# A nanobody against a bacterial zinc-finger protein

The target is a transcription factor zinc-finger domain-containing protein from Bacillota, possibly just one domain of it. Its binding site combines a helical surface with neighbouring strands and loops.

Target sequence: MEFEKGSTRIYRCPICQVDTPHSIRGQRGETYAVLCTNCEGGALVNEDDLRLYQLRWEEELREILDSLERETTEGGYEDI

Starting nanobody: QVQLQESGGGLVQPGGSLRLSCAASGSIPLPIAMGWYRQTPGNQRELVATIVIGGRTLYADSLKGRFTISRENAENTVYLQMNSLKPEDTAIYYCKYLRYLGIGRHEEYWGQGTQVTVSS

Here is the predicted structure of the unmutated complex.
């Protein structure tokens, strides 16, 4: 799984203190240089950490979508 | 901080159409889902439609074919086009916005609601 320069990936921004899309700026070995698209803060991220983060993000997104899909058939809102 | 403002509600005759809008008043870097719920007196809010990150749309099964949700490209504005309106569509329509903050962390924002009344 390669992270192309110019693409974006979800990662934790320590300045914004939330996950944000990060642009991939470059790679040297197994290390990627990324920039938070919200605050432009830079970070160096190991390839395995970035890959694991994408898998966890995708899993979380799937759970959110499943919950919303259940709402389409139940006709009621349970979360407040 | 972030506030949602609905607009476009009102009184319409059966068979008519309305277009609802919901705009966010702040910067929101990672919206996961934006959508519409409705509520009649004595009942819980029910999902009408939602659009999720990536553009996928979801509709309540009972409403498909009459309502269309959309958003402006790269904007925090979502629309609900409601066609062939029936008296049973009368409700308060609420905009809901889901913000992703991290693994296991998300927040819901709700608008104040806009009244839709379908009556002859």
């Amino acid at each position: 799984m390669e992270f192309e320069k110019g693409s974006t990936r979800i990662y934790r921004c320590p300045i914004c203190q939330v996950d944000t899309p990060h642009s991939i700026r470059g790679q040297r070995g197994e290390t990627y240089a990324v920039l938070c698209t919200n605050c432009e803060g830079g970070a160096l991220v190991n390839e395995d950490d970035l890959r694991l983060y994408q898998l966890r993000w995708e899993e979380e997104l799937r759970e959110i979508l499943d919950s919303l899909e259940r709402e389409t058939t139940e006709g009621g809102y349970e979360d407040i | 901080q972030v506030q949602l403002q609905e607009s476009g509600g009102g009184l319409v005759q059966p068979g008519g159409s309305l277009r609802l809008s919901c705009a966010a008043s702040g910067s929101i870097p990672l919206p996961i889902a934006m959508g519409w719920y409705r509520q009649t007196p004595g009942n819980q809010r029910e999902l009408v439609a939602t659009i999720v990150i990536g553009g996928r749309t979801l509709y309540a099964d009972s409403l498909k074919g009459r309502f269309t949700i959309s958003r402006e490209n790269a904007e925090n504005t979502v629309y609900l086009q409601m066609n062939s309106l029936k008296p049973e569509d009368t409700a308060i329509y609420y905009c809901k916005y889901l913000r992703y903050l991290g693994i296991g962390r998300h927040e819901e924002y709700w608008g104040q609601g806009t009244q839709v009344t379908v009556s002859s």

Numbering runs sequentially along each chain and follows no antibody scheme. The target's strands present I10 and V18 through P21, while its helical surface mixes hydrophobic W57, L61, I64, L65 and L68 with acidic E60, E69 and E71. The binder meets them with its loops CDR1, CDR2 and CDR3, plus some framework residues.

All structures and binding effects here are computed, not measured in a laboratory. Each variant is made from the working design, the best so far, and is compared with it. Edits carry forward only where stated.

## The binder's loops along the target's strands

Against the starting design, L30M+I32Y+T50K is predicted to make a far poorer binder. Originally, binder L30 rests on target I10 and P21, binder I32 on target W57 and I64, and binder T50 grazes target L68. Added bulk or charge may suit these hydrophobic surfaces badly, but the variant cannot be placed reliably on the target, so its contacts are unknown.

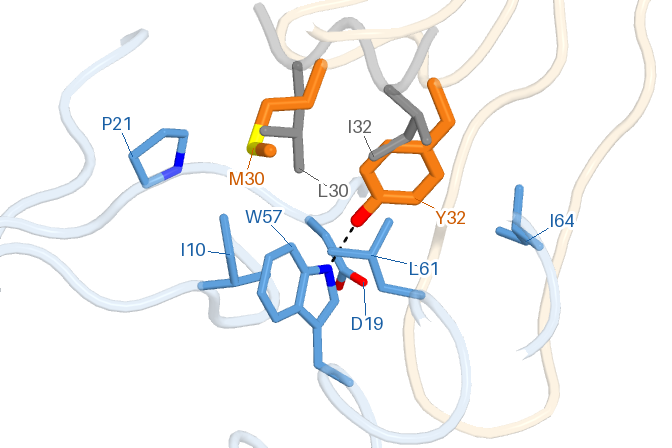
I32Y and L30M near target I10, P21, W57 and I64, with old side chains gray, new ones orange and target residues blue. In every panel, a dashed line is a polar contact in that particular model; only those that persist from model to model count as bonds in the text.

Should the binder carry L101Y+G104S, its affinity is expected to fall. Both CDR3 positions keep their contacts, 101 with target V18 and D19, and 104 with target E60. Y101 even adds a backbone hydrogen bond to target R12, and S104 another bond to E60. The contacts do not explain the loss.

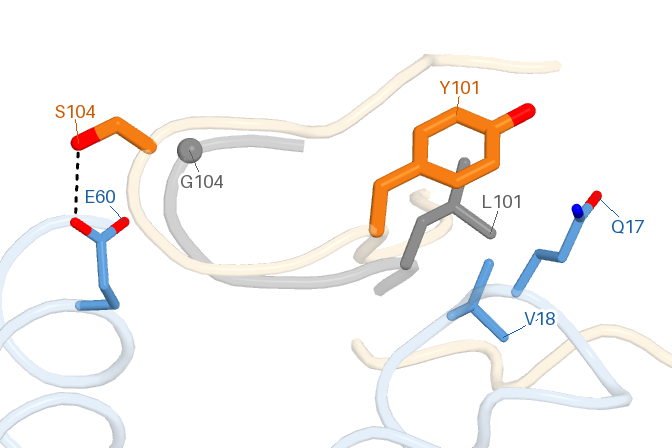
L101Y and G104S beside target Q17, V18 and E60.

With G102E, predicted binding holds steady. The CDR3 glycine only brushes target D19, whereas glutamate forms a salt bridge with target R12, and binder R105 no longer sits near that like charge. Pairing charges also costs them some contact with water, which may offset the attraction.

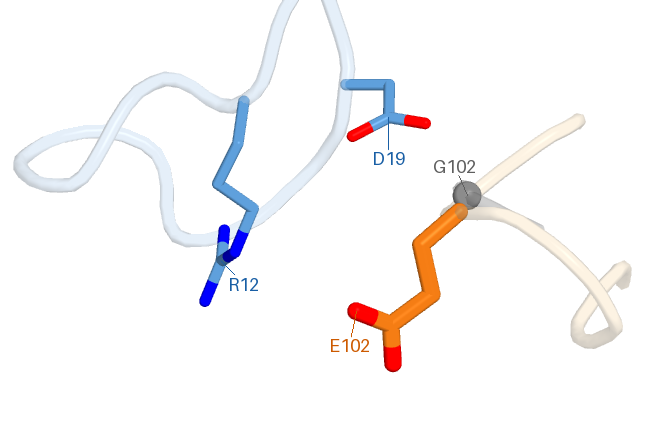
G102E with target R12 and D19.

The P29I variant is modelled to bind the target better. Proline in CDR1 lies against target N38, and isoleucine keeps that contact while also reaching target T20. The branched side chain plausibly covers more of the strand in this setting. P29I joins the working design.

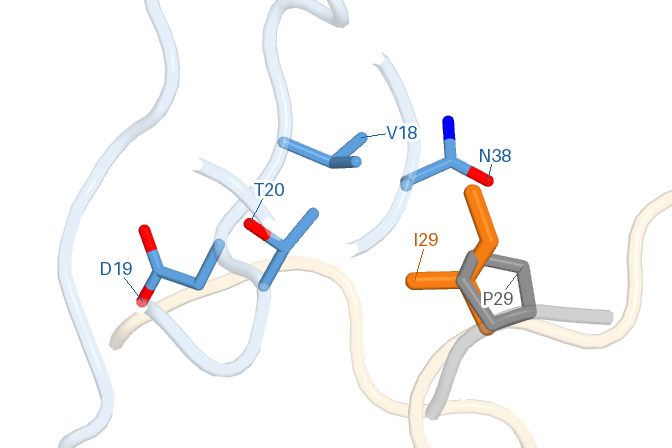
P29I beside target V18, D19, T20 and N38.

Computed affinity following I29R+R56S turns out lower. Binder R29 keeps target N38 but loses T20, and serine at CDR2 position 56 gives up the salt bridge to target E69. Binder Y100 gains a hydrogen bond to target D19, but both it and binder L30 lose some packing. Either edit could be responsible.

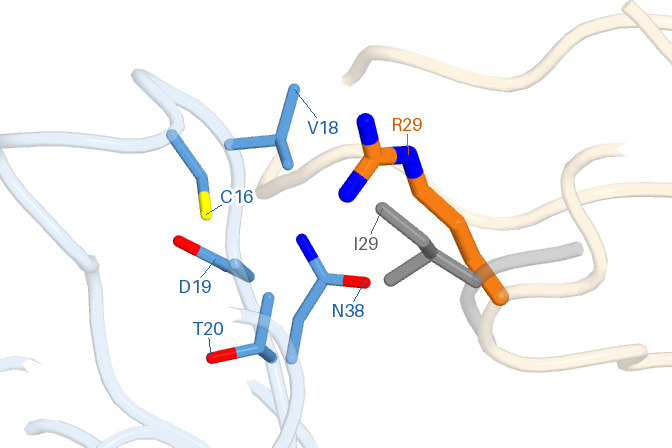
I29R among target C16, V18, D19, T20 and N38.

## Where strand meets helix

For Y100W+G102E, the predicted outcome is a gain of affinity. Like tyrosine, binder W100 lies against target D19, W57 and E60, but its larger ring also reaches I64, and it hydrogen-bonds to D19. E102 pairs with target R12, while binder I103 gains a backbone hydrogen bond to target D19 and contact with W57. Since G102E alone changed little earlier, tryptophan is the likelier contributor, though the two may cooperate. Both carry forward.

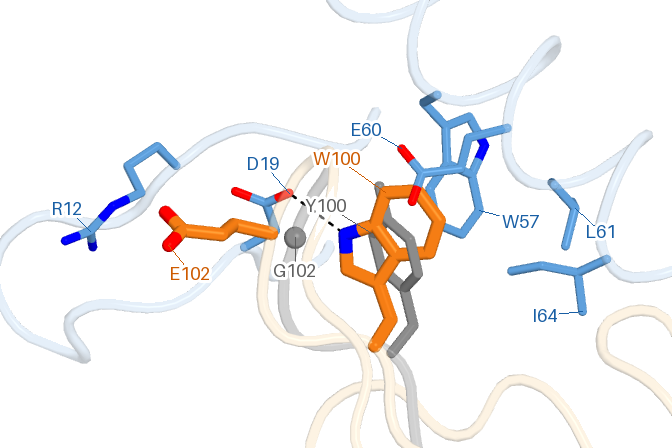
Y100W and G102E with target R12, D19, W57, E60 and I64.

Against the working design, I29V+I32K is predicted to leave a much poorer binder. Position 29 trades target T20 and N38 for V18. Position 32 leaves target W57 and L61 for I64 and a salt bridge with E60, and binder L30 and W100 both lose packing. A charge amid this hydrophobic cluster may cost more than its salt bridge returns, although I32K is not tested alone.

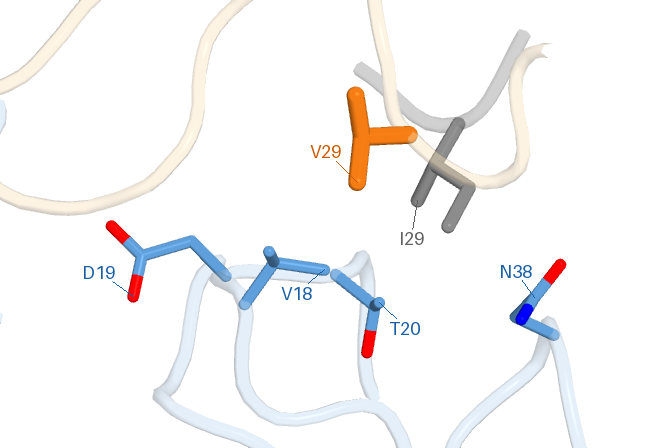
I29V beside target V18, D19, T20 and N38.

If the binder takes on L30M+R56I+W100Y, its modelled affinity falls sharply. M30 keeps most of leucine's contacts but loses target D19, I56 exchanges the salt bridge with target E69 for contact with L65, and Y100 no longer packs against target E60 or I64. Binder I103 also loses its hold on target D19, Y53 and W57. Several losses probably add up.

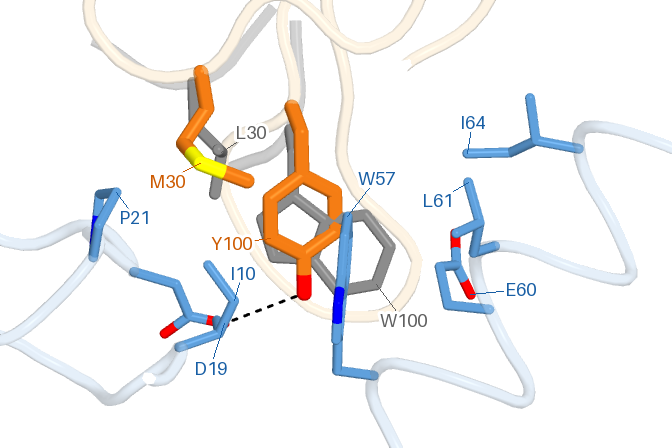
W100Y and L30M near target I10, D19, P21, W57, E60 and I64.

With I29P, computed binding stays about level. Restoring proline drops the contact with target T20 and keeps N38. Isoleucine's earlier advantage therefore seems to depend on context, perhaps mattering less once W100 and E102 are present. The working design keeps I29.

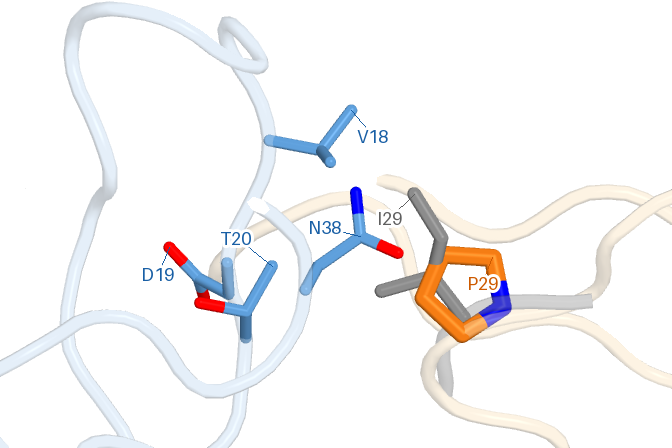
I29P beside target V18, D19, T20 and N38.

The R56K+L101I variant is expected to bind about the same. Lysine preserves the positive charge and the salt bridge to target E69. I101 loses its packing against target V18 but retains the main-chain hydrogen bond with D19, so these conservative edits appear to preserve what matters.

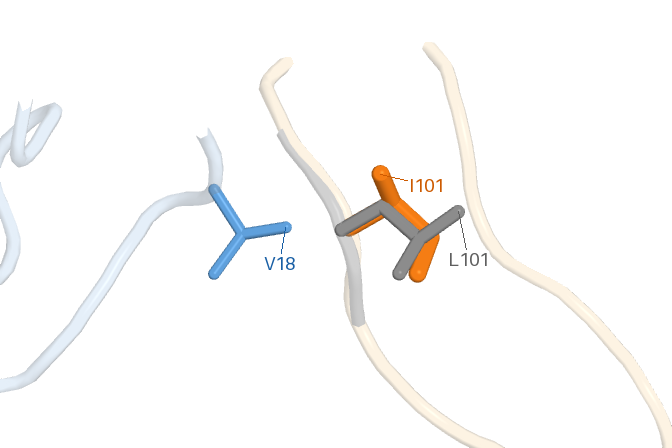
L101I next to target V18.

Predicted affinity after L30H+I53F+E108P comes out lower. The more polar H30 keeps target I10 and P21 and gains T20, but loses D19 and W57. F53 covers target W57 and L61 as isoleucine does, while binder I32 shifts from that pair to I64. P108 loses glutamate's hydrogen bond and packing with target Y77, along with its closeness to acidic D79. Disturbed packing around W57 is a plausible cause.

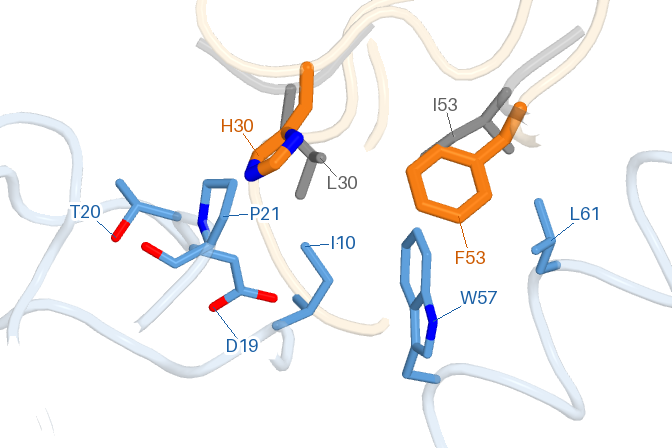
L30H and I53F with target I10, D19, T20, P21, W57 and L61.

For W100F, the prediction is a loss of affinity. Phenylalanine still lies against target D19, W57 and E60, but it has no ring NH to donate to D19 and does not reach I64. Binder I32 also loses target W57. This single edit suggests that an aromatic ring is not enough, and that tryptophan's size, its hydrogen bond or both matter.

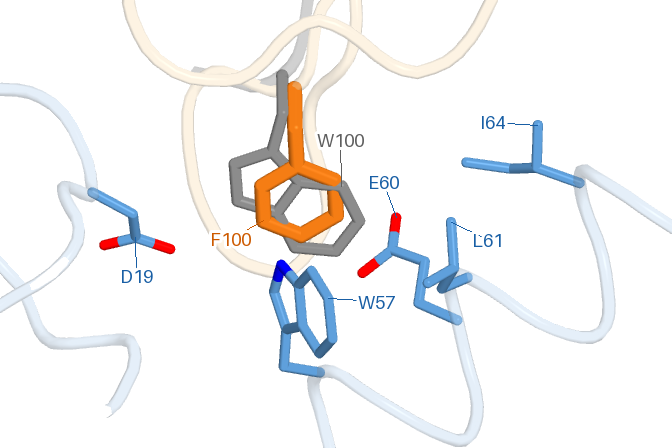
W100F among target D19, W57, E60, L61 and I64.

## Along the helix and around the rim

Y59H is predicted to leave binding essentially unchanged. Either ring at this CDR2 position only skims target T72, so there is probably little to gain or lose.

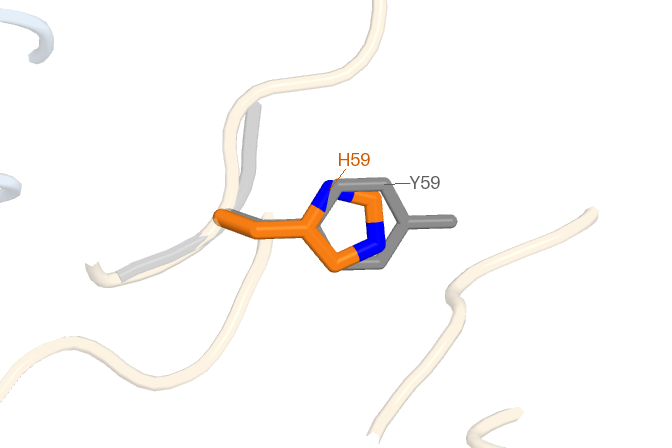
Y59H, with no target residue near enough to be drawn.

Should the binder carry L101M+E108A, its affinity is expected to hold steady. Methionine, also hydrophobic, preserves the contact with target V18 and the backbone bond to D19. A108 leaves both target Y77 and the like-charged D79, and binder I32 again shifts from target W57 and L61 to I64. Neither that shift nor losing Y77 thus seems sufficient to explain the result for L30H+I53F+E108P.

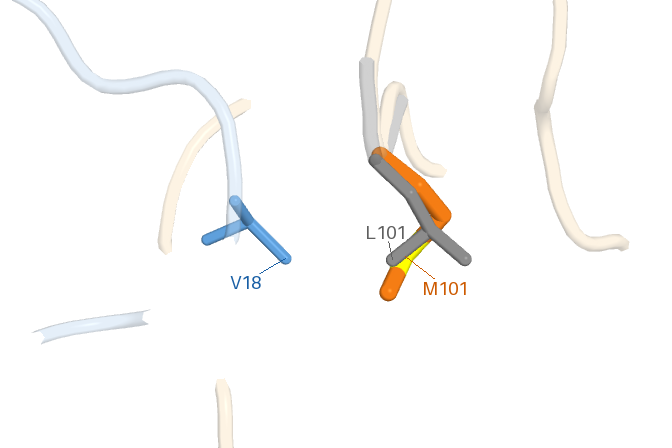
L101M next to target V18.

With V52I, modelled binding stays about where it is. Both side chains rest against target L65, and the extra carbon finds no new partner.

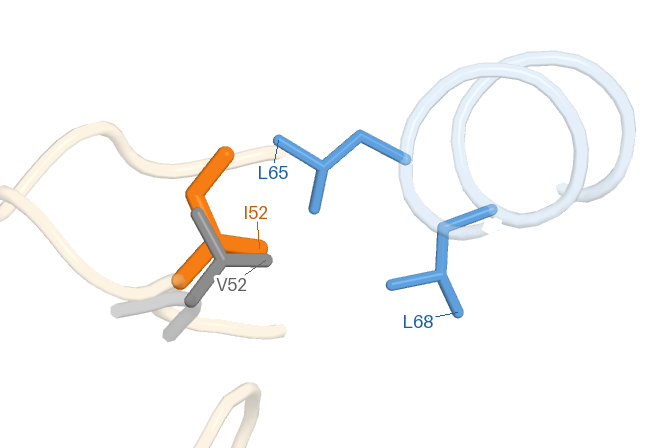
V52I beside target L65 and L68.

## CDR1 and CDR3 around target D19

The I28L+P31L+E102R variant is predicted to bind better. Binder positions 28 and 31 make no lasting target contact before or after. R102 gives up the salt bridge to target R12 and only grazes D19 and E60, while binder I32 adds target I64. Positive charge may suit these acidic surroundings, or CDR1 may settle differently, but the effects cannot be separated. All three edits enter the working design.

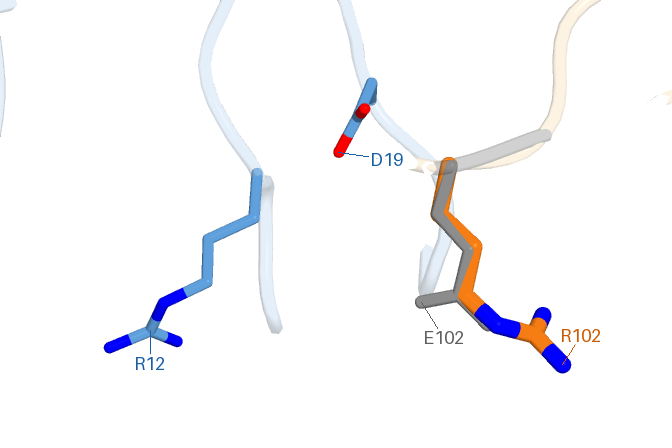
E102R with target R12 and D19.

Computed affinity following L30W turns out far lower. Tryptophan still touches target I10, P21 and W57, exchanging only D19 for T20. That hardly accounts for so large a loss, though the bulky ring may fit poorly in a space that suits leucine.

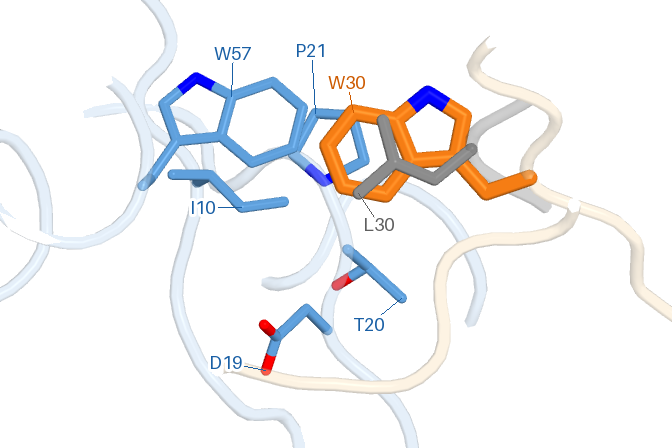
L30W among target I10, D19, T20, P21 and W57.

For L58V+L101Y+I103L, the predicted outcome is weaker binding. Binder L58 sits against target L68 and E69, whereas the shorter valine merely brushes L68 and T72. Positions 101 and 103 keep their contacts, but binder L30, I32 and D61 each lose some packing. Shortening position 58 may matter, and so may L101Y, which also appears in an earlier losing variant.

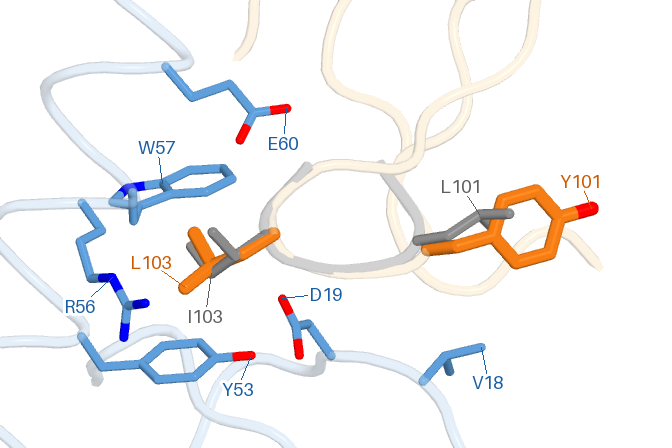
I103L and L101Y with target V18, D19, Y53, R56 and W57.

Against the working design, L101R+H106N is predicted to give a far poorer binder. R101 loses both target V18 and the backbone bond with D19, and N106 keeps only a trace of histidine's contact with target I64. Binder I103 loses its bond to D19 too, and binder R102 now sits against target Y53, near the like charge of target R56. Together, these changes suggest that CDR3 slips off the strand.

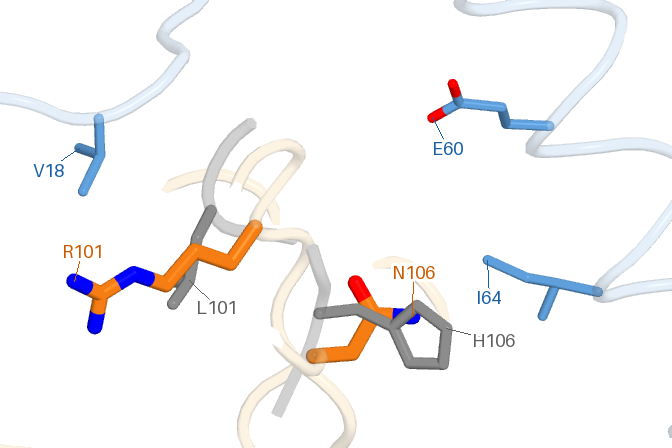
L101R and H106N near target V18, E60 and I64.

## The whole interface

The best design overall carries I28L+P29I+P31L+Y100W+G102R relative to the start. It is predicted to bind far better than the starting nanobody, and its interface is modelled with confidence.

Final sequence: QVQLQESGGGLVQPGGSLRLSCAASGSLILLIAMGWYRQTPGNQRELVATIVIGGRTLYADSLKGRFTISRENAENTVYLQMNSLKPEDTAIYYCKYLRWLRIGRHEEYWGQGTQVTVSS

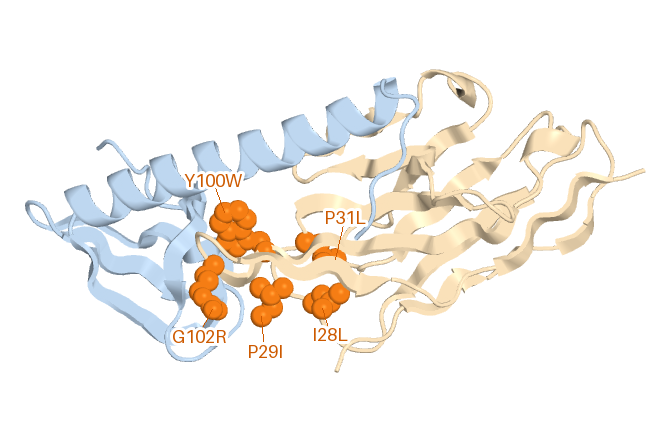
The final complex, with the target pale blue, the binder pale orange and side chains that differ from the start as orange spheres.

The predictions favor a binder that fits hydrophobic side chains between the target's strands and its helical W57, L61 and I64. Single edits give the clearest preferences: tryptophan over phenylalanine at binder position 100, and leucine over tryptophan at 30. Combined edits tentatively support keeping binder I32, L58 and a positive residue at 56 facing target E69. Binder position 101 accepts leucine, isoleucine or methionine, each with its backbone bonded to target D19. Binder I53, I103 and H106 add helix packing, while framework Y37, L47 and D61, never edited, hold target E71 through T73.

There is more freedom at binder positions 52, 59 and 102, and isoleucine at 29 helps only in some contexts. The predictions argue against great bulk at 30 and, less directly, against positive charge at 32 or 101 and tyrosine at 101. Overall, they favor preserving close packing and the backbone bonds to target D19 over simply adding salt bridges or hydrogen bonds.